# Antibody Fv design against a phage tail assembly protein

The target was a phage tail assembly protein, or possibly one domain of it. The binding site was a largely helical surface where acidic side chains lay beside a hydrophobic patch.

Target sequence: MSQTQSDTFKLSYPFTTAAGTRVEQVELKRLTVKDLKQVRKISKDPADWDEPLIARSTGILPEDLDNMDLTDYMELQKRFQQVTGLGKSDENADAGAGAAGEVV

Starting antibody Fv (VH and VL): VH: EVKLVESGGDLVKPGGSLKLSCAASGFTFSSFKMSWVRQTPDKRLEWVATISYDGSATYYPDSVKGRFTISRDNAKNTLYLQIDSLKSEDTAIYFCARLSVYNVYSYWGQGTSVTVSS VL: DIVMTQSPATLSVTPGDRVSLSCRASQTIGGGVHWYQQKSHESPRLLIKFASQLMSGIPSRFSGSGSGSDFTLSINSVEPEDVGVYYCQNGNTKLVTFGGGTKLEIK

In silico complex, binder last:
């Protein structure tokens, strides 16, 4: 029996998608290996994975993510790592070297 | 490996036309917005066109609107820039670039040189 | 349109110096400011996205900071291979604008 685990994030700056849908909060869904496999078809470079994985987790189209306030997007990135467990960002990494590298 | 290769730059006379091409490989071309950015002789960078991943939306600055047309052929993994009514101020190196969210220019080609001269 | 103003236009330094390159937006913007390095006869290369996120493969001596209208690229110990022009870019709107660049050179 599997359970979809999610996190709901209320936007500080709600926005409207190209299709006219108002977005005031976002539900982040856990992703599966199938999701990662689909994103890897787009690009083999891990630096390219965060945007399409976030789009799949939230159900927000990549082009609509451009309409989100950057403050909300950066918080979404942080919460995405917490909900999905993807990207082994270490907040306590050594100053400089480890903290600058981001894997999604 | 992401690779973008521009071609079609040339020496042309004012009022002429030119079509630039950019061959893309190493990624799923149809999943990314694409852009053209030019570098003028004084080394300034100027954005000149953006196209959505499916080609349904295009964007231009006022300086080139009506003269420049960006297009893409996703079946051929190729980006295009049609440049009409060329002016001397269009002399530049034209770069093909791949965009990420918030207009991050994540990859750039090597550029193709356009010179507009009497 | 958001104008991105970079200063200084040229910065002459000695290897090992700590330097800071300034980029100011004409109005308060979000942190969608990105930084590029262009070496002689090369295309630009993305260094930093979103004001402070260092790209994989870029030396850790590079860092970025700032918010609102004032952004800084720092190099904590300049090396000879850092010679080139550095551009900031506003990515917060569909009307993309670049700063005029700061040329970094070795004395």
């Amino acid at each position: 029996m599997s359970q979809t685990q999610s996190d709901t994030f209320k936007l500080s700056y709600p926005f409207t998608t190209a299709a006219g849908t108002r977005v005031e909060q976002v539900e982040l869904k856990r992703l599966t290996v199938k999701d990662l496999k689909q994103v890897r078809k787009i690009s083999k470079d891990p630096a390219d994975w965060d945007e399409p994985l976030i789009a799949r987790s939230t159900g927000i189209l990549p082009e609509d993510l451009d309409n989100m306030d950057l403050t909300d997007y950066m918080e979404l990135q942080k919460r995405f790592q917490q909900v999905t467990g993807l990207g082994k960002s270490d907040e306590n990494a050594d100053a400089g070297a480890g903290a600058a590298g981001e894997v999604v | 490996e992401v690779k973008l290769v521009e071609s079609g730059g040339d020496l042309v006379k004012p009022g002429g036309s030119l079509k630039l091409s950019c061959a893309a490989s190493g990624f799923t071309f149809s999943s990314f917005k694409m852009s053209w950015v030019r570098q003028t002789p004084d080394k300034r960078l100027e954005w000149v066109a953006t196209i959505s991943y499916d080609g349904s939306a295009t964007y231009y600055p006022d300086s080139v609107k009506g003269r420049f047309t960006i297009s893409r052929d996703n079946a051929k993994n190729t980006l295009y820039l049609q440049i009409d009514s060329l002016k001397s101020e269009d002399t530049a190196i034209y770069f093909c670039a791949r965009l990420s969210v918030y207009n991050v220019y994540s990859y750039w080609g090597q550029g193709t040189s356009v010179t507009v001269s009497s | 349109d958001i104008v991105m103003t970079q200063s200084p236009a040229t910065l002459s330094v000695t290897p090992g110096d700590r330097v800071s390159l300034s980029c100011r937006a004409s109005q308060t913007i979000g942190g969608g400011v990105h930084w590029y390095q262009q070496k002689s006869h090369e295309s630009p290369r993305l260094l930093i996205k979103f004001a402070s996120q260092l790209m994989s493969g870029i030396p850790s001596r590079f860092s970025g900071s700032g918010s609102g209208s004032d952004f800084t690229l720092s190099i904590n110990s300049v090396e000879p291979e850092d010679v080139g022009v550095y551009y900031c870019q506003n990515g917060n709107t569909k009307l993309v604008t670049f700063g005029g660049g700061t040329k970094l050179e070795i004395k």

All structures and outcomes described here are model predictions, and none was measured in an experiment. Residues are numbered sequentially along each chain, without a standard antibody numbering scheme.

The site's acidic residues included Asp45, Asp48, Glu51, Glu63 and Asp66. Leu70, Tyr73 and Met74 formed the hydrophobic patch, and Ile42 offered another nonpolar surface. The starting Fv engaged the target mostly through its heavy chain, with help from CDR-L2. Each trial mutated the best design so far and was compared with it.

## Trial 1: heavy-chain V101S

Heavy-chain V101S was predicted to destabilize the complex greatly. In CDR-H3, Val101 had packed against target Glu51 and Tyr73 while its backbone hydrogen-bonded to Glu51. With serine, the model could not place the Fv reliably. Serine can make the same backbone bond but offers little nonpolar surface, so lost packing was the likely cause. The starting design was kept.

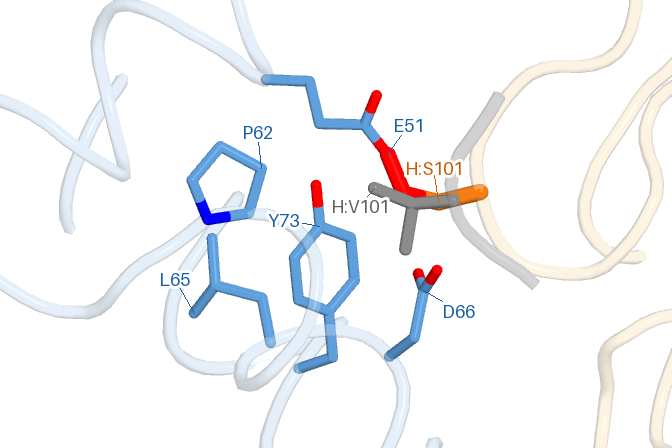
Heavy-chain V101S with target Glu51, Asp66 and Tyr73, showing the old side chain in gray, the new one in orange and target residues in blue. Only one of the repeated predictions is pictured each time, with dashes for its possible hydrogen bonds; the text goes by what most predictions agree on, which may be fewer bonds.

## Trial 2: heavy-chain K33R and V101S

Heavy-chain K33R together with V101S gave weaker predicted binding than the starting design. Lys33 in CDR-H1 had formed a salt bridge with target Asp66, and arginine preserved the charge. However, Val101's packing was again removed, and no dependable binding pose emerged. The setback was smaller than with V101S alone, but without a pose the contacts could not show why. Neither mutation was retained.

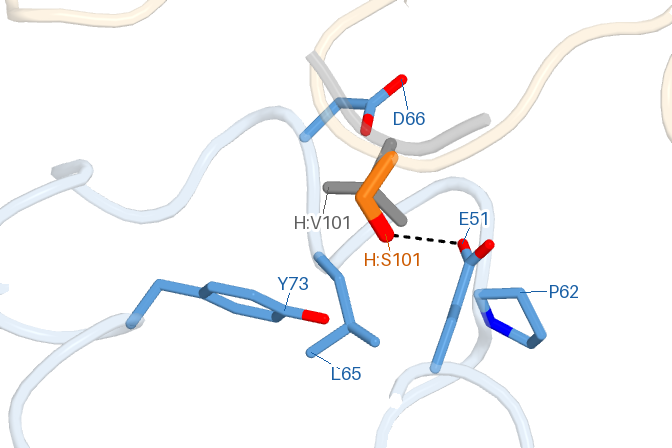
Heavy-chain V101S with target Glu51, Leu65, Asp66 and Tyr73.

## Trial 3: heavy-chain S106R and Y107K

The CDR-H3 pair S106R and Y107K was predicted to stabilize the complex. Heavy-chain Ser106 had made no consistent target contact, whereas arginine formed a salt bridge with target Asp48. At position 107, tyrosine's hydrogen bond to target Asp45 became a lysine salt bridge, and the Fv shifted on the target. Positive charge probably suited these neighboring aspartates, although the gain could not be divided between the mutations. Both were carried forward.

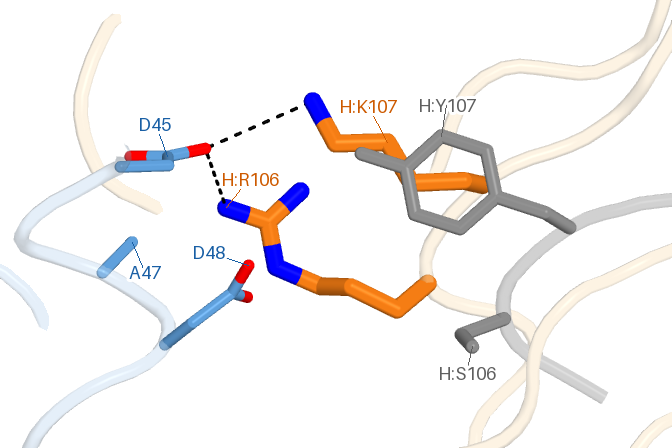
Heavy-chain S106R and Y107K with target Asp45, Ala47 and Asp48.

## Trial 4: light-chain F50R and S56M

With light-chain F50R and S56M, both in CDR-L2, predicted binding was much weaker. Phe50 had rested on target Leu70 and Tyr73, while Ser56 only grazed target Ala47 and Asp90. The mutant's placement was uncertain. Putting a charge against the hydrophobic patch seemed the likelier problem, but neither change was tested alone. Both were discarded.

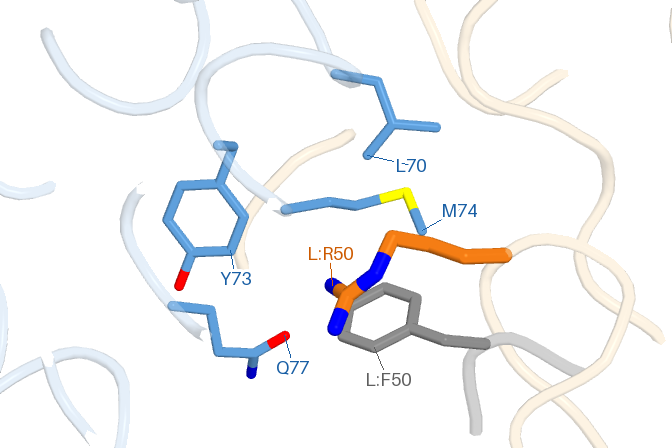
Light-chain F50R with target Leu70, Tyr73, Met74 and Gln77.

## Trial 5: heavy-chain Y102F

Heavy-chain Y102F was superior by the score. Tyr102 in CDR-H3 had hydrogen-bonded to the target backbone at Leu65 and Met68. Phenylalanine, which lacks the hydroxyl, gave up those bonds but kept the packing on target Leu70 and Tyr73 and the backbone hydrogen bond to target Asp66. The ring therefore appeared to matter more than the hydroxyl, whose bonds may barely have repaid the cost of removing it from water. Phe102 joined the best design so far.

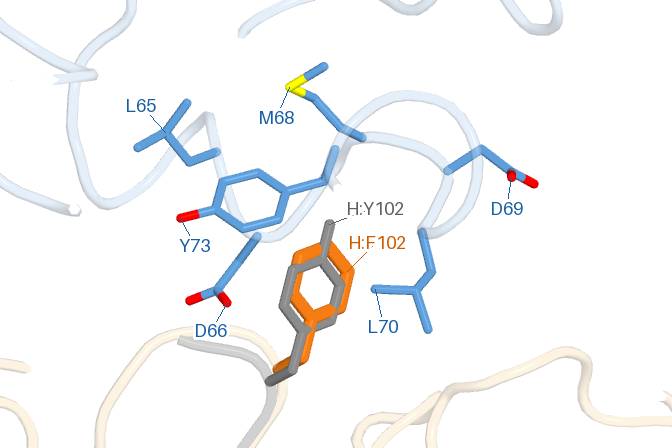
Heavy-chain Y102F with target Leu65, Met68, Leu70 and Tyr73.

## Trial 6: heavy-chain F102Y and light-chain G31D

Combining heavy-chain F102Y with light-chain G31D left predicted binding essentially unchanged. The restored tyrosine regained a hydrogen bond to the backbone of target Met68, and the pose moved. In CDR-L1, Gly31 had brushed target Leu70, and aspartate made similarly faint contact with Leu70 and Met74. The contacts did not explain why restoring the hydroxyl carried no net cost here, so the preference for phenylalanine may depend on context. The pair was not adopted.

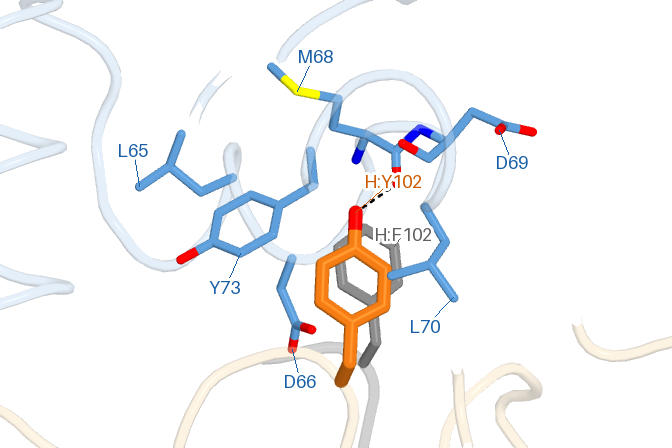
Heavy-chain F102Y with target Asp66, Met68, Leu70 and Tyr73.

## Trial 7: heavy-chain T28D and light-chain F50Y

Heavy-chain T28D with light-chain F50Y was level by the score. In CDR-H1, aspartate lost threonine's hydrogen bond to the backbone of target Lys41 but kept both the packing and the backbone-to-backbone bond with Ile42. Light-chain Tyr50 covered target Leu70, Tyr73 and Met74 just as phenylalanine had. The Fv shifted, and heavy-chain Phe102 gained packing on target Met68. The retained nonpolar contacts plausibly accounted for the tolerance. The best design so far stayed in place.

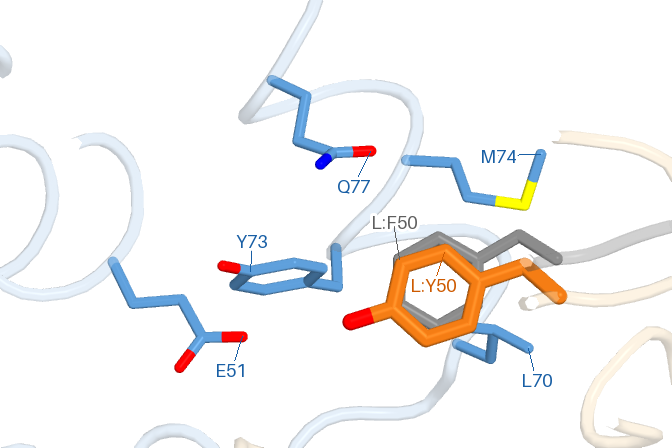
Light-chain F50Y with target Leu70, Tyr73 and Met74.

## Trial 8: heavy-chain F102W and R106G

Heavy-chain F102W and R106G together were far inferior by the score. Tryptophan hydrogen-bonded to the backbone of target Met68 and still met Leu70, but lost phenylalanine's packing on Tyr73 and its backbone bond to Asp66. Glycine removed the salt bridges that Arg106 was by then making with both target Asp45 and Asp48. Heavy-chain Val101 also lost packing on target Asp66. An oversized ring, the missing charge or both could have been responsible, and the pair was dropped.

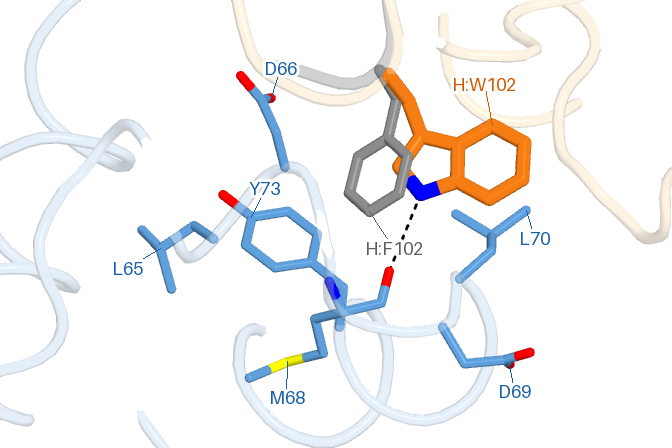
Heavy-chain F102W with target Asp66, Met68, Leu70 and Tyr73.

## Trial 9: heavy-chain V104Y

Predicted binding became much weaker with heavy-chain V104Y. Val104 in CDR-H3 had no regular contact with the target, and tyrosine added a hydrogen bond to target Glu51. The pose changed, however. Heavy-chain Val101 left target Tyr73 and gained packing on Leu65, heavy-chain Phe102 lost its backbone bond to target Asp66, and heavy-chain Arg106 picked up target Ala47. The bulky ring probably disturbed the loop's fit by more than its new bond was worth. Valine was kept.

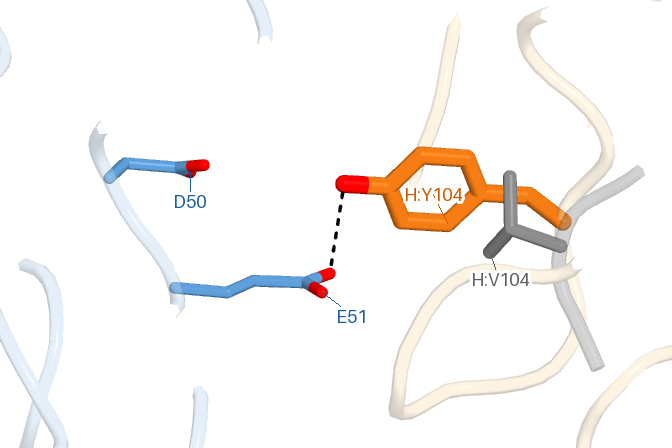
Heavy-chain V104Y with target Asp50 and Glu51.

## Trial 10: heavy-chain V101R

For heavy-chain V101R, predicted binding was stronger. Arginine preserved valine's backbone bond to target Glu51 and its packing on Glu51, Asp66 and Tyr73. It added packing on target Leu65, a salt bridge with Asp66, and hydrogen bonds to Tyr73 and the Glu51 backbone.

Elsewhere, heavy-chain Tyr53 gained a hydrogen bond to target Asp66, and heavy-chain Arg106 packed against target Ala47. Heavy-chain Phe102 lost its backbone bond to Asp66, and light-chain Lys49 lost a salt bridge with target Asp50. Arginine's long aliphatic stem apparently supplied the packing that serine could not, while its charged tip matched the acidic surroundings. The mutation was carried forward.

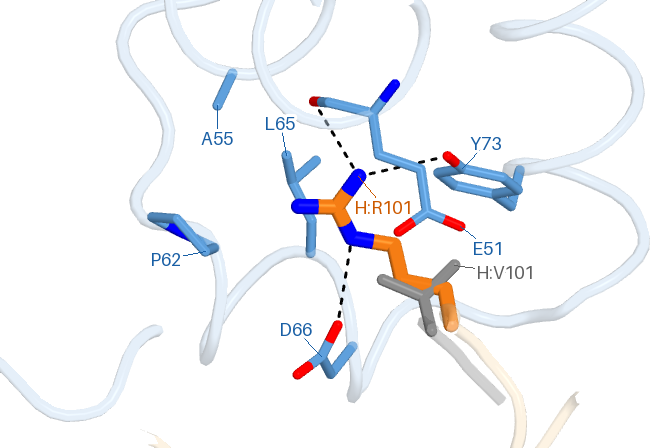
Heavy-chain V101R with target Glu51, Leu65, Asp66 and Tyr73.

## Trial 11: heavy-chain F102Y and light-chain F50D

Pairing heavy-chain F102Y with light-chain F50D was predicted to destabilize the complex severely. Heavy-chain Phe102 had covered target Met68, Leu70 and Tyr73, and light-chain Phe50 had covered Leu70 and Met74. The model found no convincing arrangement for the mutant. Since tyrosine at 102 had been compatible with earlier poses, suspicion fell mainly on aspartate, a short, charged replacement for a ring on a nonpolar surface. This remained an inference, and neither change was kept.

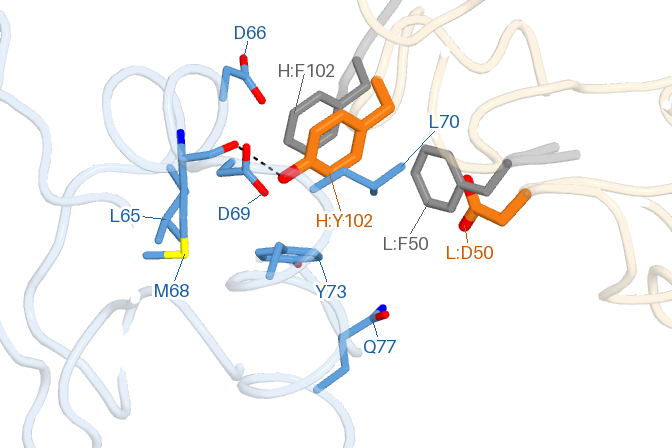
Heavy-chain F102Y and light-chain F50D with target Met68, Leu70, Tyr73 and Gln77.

## Trial 12: heavy-chain Y53F and light-chain K49R

The design with heavy-chain Y53F and light-chain K49R was inferior by the score. Tyr53 in CDR-H2 had packed on target Glu63 and hydrogen-bonded to Asp66, whereas phenylalanine only skimmed Glu63. Light-chain Lys49, a framework residue, had lightly touched target Gln77, and arginine formed a salt bridge with target Asp50.

In the shifted pose, heavy-chain Phe102 regained its backbone bond to target Asp66, but heavy-chain Arg101 lost its salt bridge there and light-chain Asn92 lost packing on target Leu70. The new salt bridge seemingly did not cover the combined losses. Both mutations were set aside.

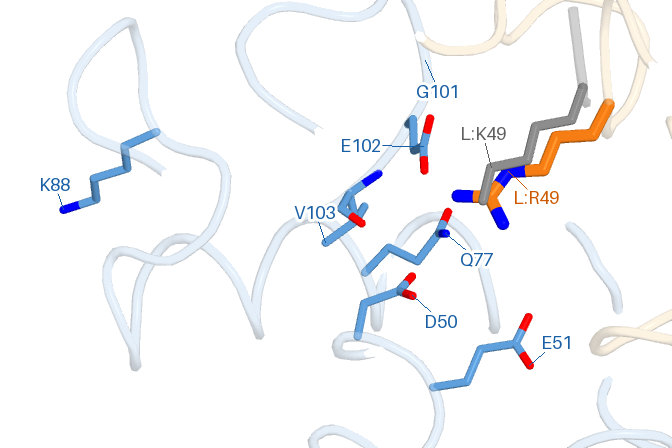
Light-chain K49R with target Asp50, Glu51 and Gln77.

## Trial 13: heavy-chain R98H

Heavy-chain R98H weakened predicted binding. Arg98 at the base of CDR-H3 had formed a salt bridge with target Asp48, which the shorter, mostly neutral histidine hardly reached. The Fv moved, and CDR-H1 gained contacts: Gly26 made a backbone-to-backbone bond with target Lys44, Phe27 packed on target Ser43, and Phe32 on target Asp48. These apparently could not replace the charge pair, so arginine stayed.

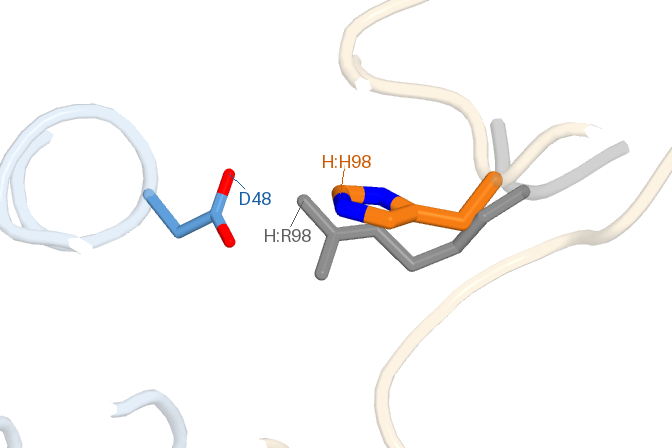
Heavy-chain R98H with target Asp48.

## Trial 14: heavy-chain F32Y

Heavy-chain F32Y was predicted to leave the stability of the complex about the same. Either ring at this CDR-H1 position packed against target Ile42, suggesting that the hydroxyl mattered little. Heavy-chain Phe102 gained packing and a backbone bond at target Asp66, while heavy-chain Tyr53 and Arg101 lost their polar bonds to it. Heavy-chain Arg106 also lost packing on target Ala47. The exchange brought no net benefit, and Phe32 remained.

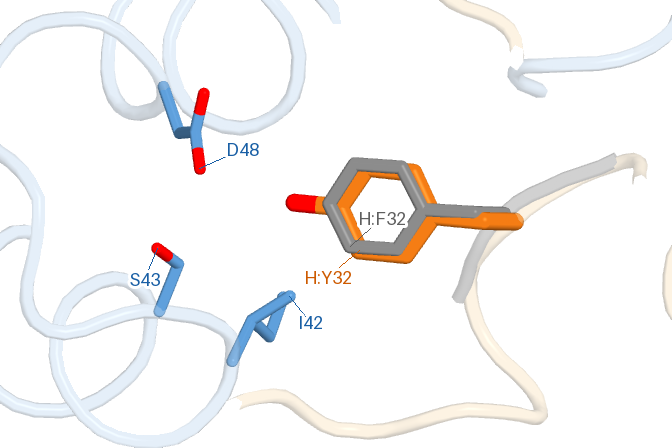
Heavy-chain F32Y with target Ile42, Ser43 and Asp48.

## Trial 15: heavy-chain R106L and light-chain L54V

Together, heavy-chain R106L and light-chain L54V were predicted to destabilize the complex. Leucine kept arginine's packing on target Ala47 but could not form its salt bridges with Asp45 and Asp48. In CDR-L2, Leu54 had made no lasting contact, and valine only grazed target Ser89 and Asp90. The pose shifted, and light-chain Lys49 recovered its salt bridge with target Asp50. Lost charge at 106 was the more plausible cause, though it was not isolated. The pair was not carried forward.

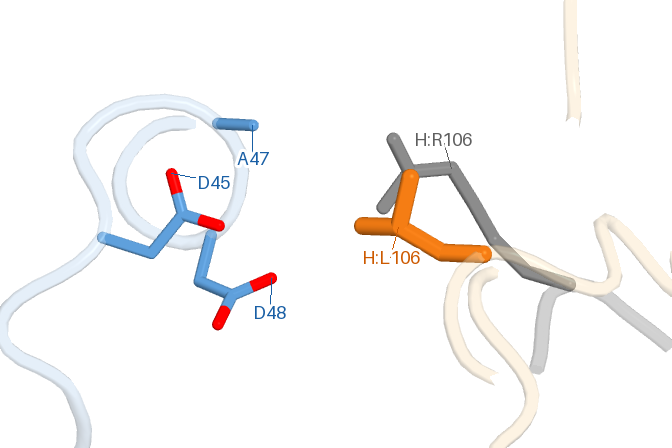
Heavy-chain R106L with target Asp45, Ala47 and Asp48.

## Trial 16: light-chain S56N

Light-chain S56N made no appreciable difference to predicted binding. Ser56 in CDR-L2 had no steady target contact in the best design so far, and asparagine came only into glancing contact with target Asp90 and Glu91. The position was probably too peripheral for this small polar exchange to matter. Serine was retained.

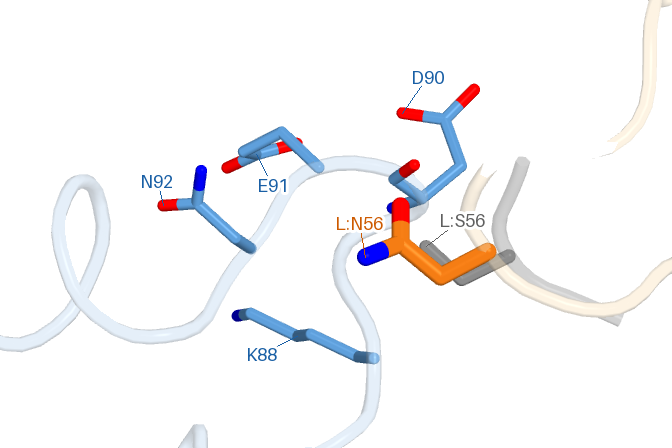
Light-chain S56N with target Lys88, Asp90 and Glu91.

## Trial 17: heavy-chain Y53H

By the score, heavy-chain Y53H was comparable to the best design so far. Histidine replaced tyrosine's packing on target Glu63 and hydrogen bond to Asp66 with a hydrogen bond to Glu63. Heavy-chain Phe102 gained packing and a backbone bond at target Asp66, while heavy-chain Arg101 lost its salt bridge there. Packing was also lost between heavy-chain Arg106 and target Ala47, and between light-chain Asn92 and target Leu70. Either polar ring seemed able to serve beside these acidic residues, and tyrosine was left in place.

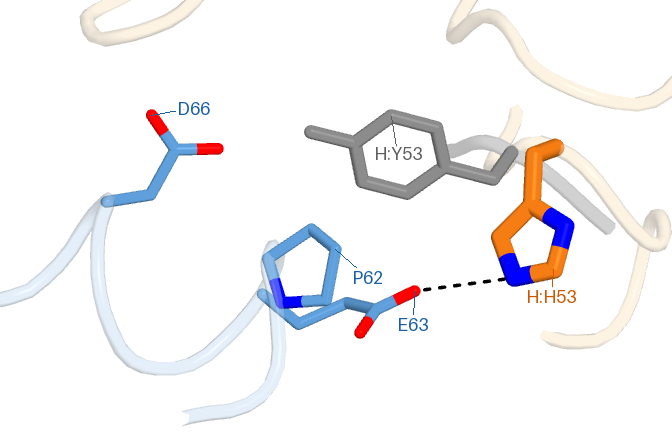
Heavy-chain Y53H with target Pro62, Glu63 and Asp66.

## The final design

The best design overall came from trial 10 and carried heavy-chain V101R, Y102F, S106R and Y107K, all in CDR-H3. Its predicted binding was much stronger than that of the starting Fv, and its interface was modelled with confidence.

Final sequence: VH: EVKLVESGGDLVKPGGSLKLSCAASGFTFSSFKMSWVRQTPDKRLEWVATISYDGSATYYPDSVKGRFTISRDNAKNTLYLQIDSLKSEDTAIYFCARLSRFNVYRKWGQGTSVTVSS VL: DIVMTQSPATLSVTPGDRVSLSCRASQTIGGGVHWYQQKSHESPRLLIKFASQLMSGIPSRFSGSGSGSDFTLSINSVEPEDVGVYYCQNGNTKLVTFGGGTKLEIK

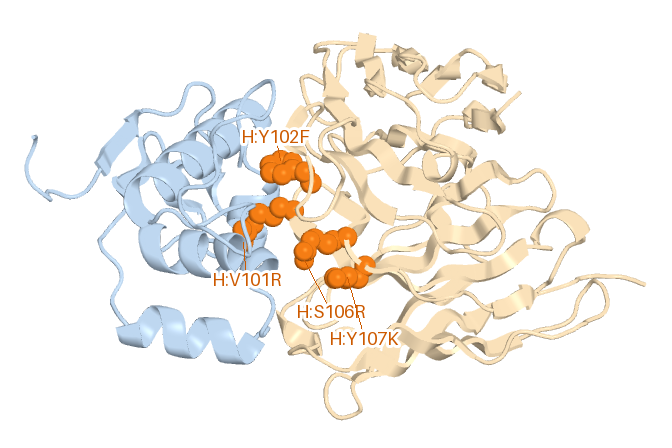
The whole final complex, with the target in pale blue, the binder in pale orange and side chains that differ from the start as orange spheres.

## What the predictions favored for this target

The predictions favored long, positively charged side chains facing the target's aspartates. Heavy-chain Arg98 paired with Asp48, Arg106 with Asp45 and Asp48, and Lys33 and Arg101 with Asp66. Position 101 also appeared to need enough nonpolar surface to pack on target Glu51 and Tyr73. The value of heavy-chain Lys107 was less certain, since it arrived with Arg106 and its salt bridge was absent from the final interface.

Aromatic rings suited the nonpolar surfaces. Heavy-chain Phe102 covered target Met68, Leu70 and Tyr73, light-chain Phe50 covered Leu70 and Met74, and heavy-chain Phe32 met Ile42. Tyrosine appeared tolerable at 32 and 50, while phenylalanine was preferred at 102 when tested alone. Heavy-chain 53 accepted tyrosine or histidine beside target Glu63. Heavy-chain Thr28 and light-chain Gln53 added hydrogen bonds at target Lys41 and Ile42 and at Gln77, respectively.

The clearest changes to avoid were serine at heavy-chain 101, histidine at 98 and tyrosine at 104. Evidence from paired mutations also argued against either charge at light-chain 50, tryptophan at heavy-chain 102 and an uncharged residue at heavy-chain 106. Overall, the predictions favored new polar contacts when the existing packing on the hydrophobic patch was preserved.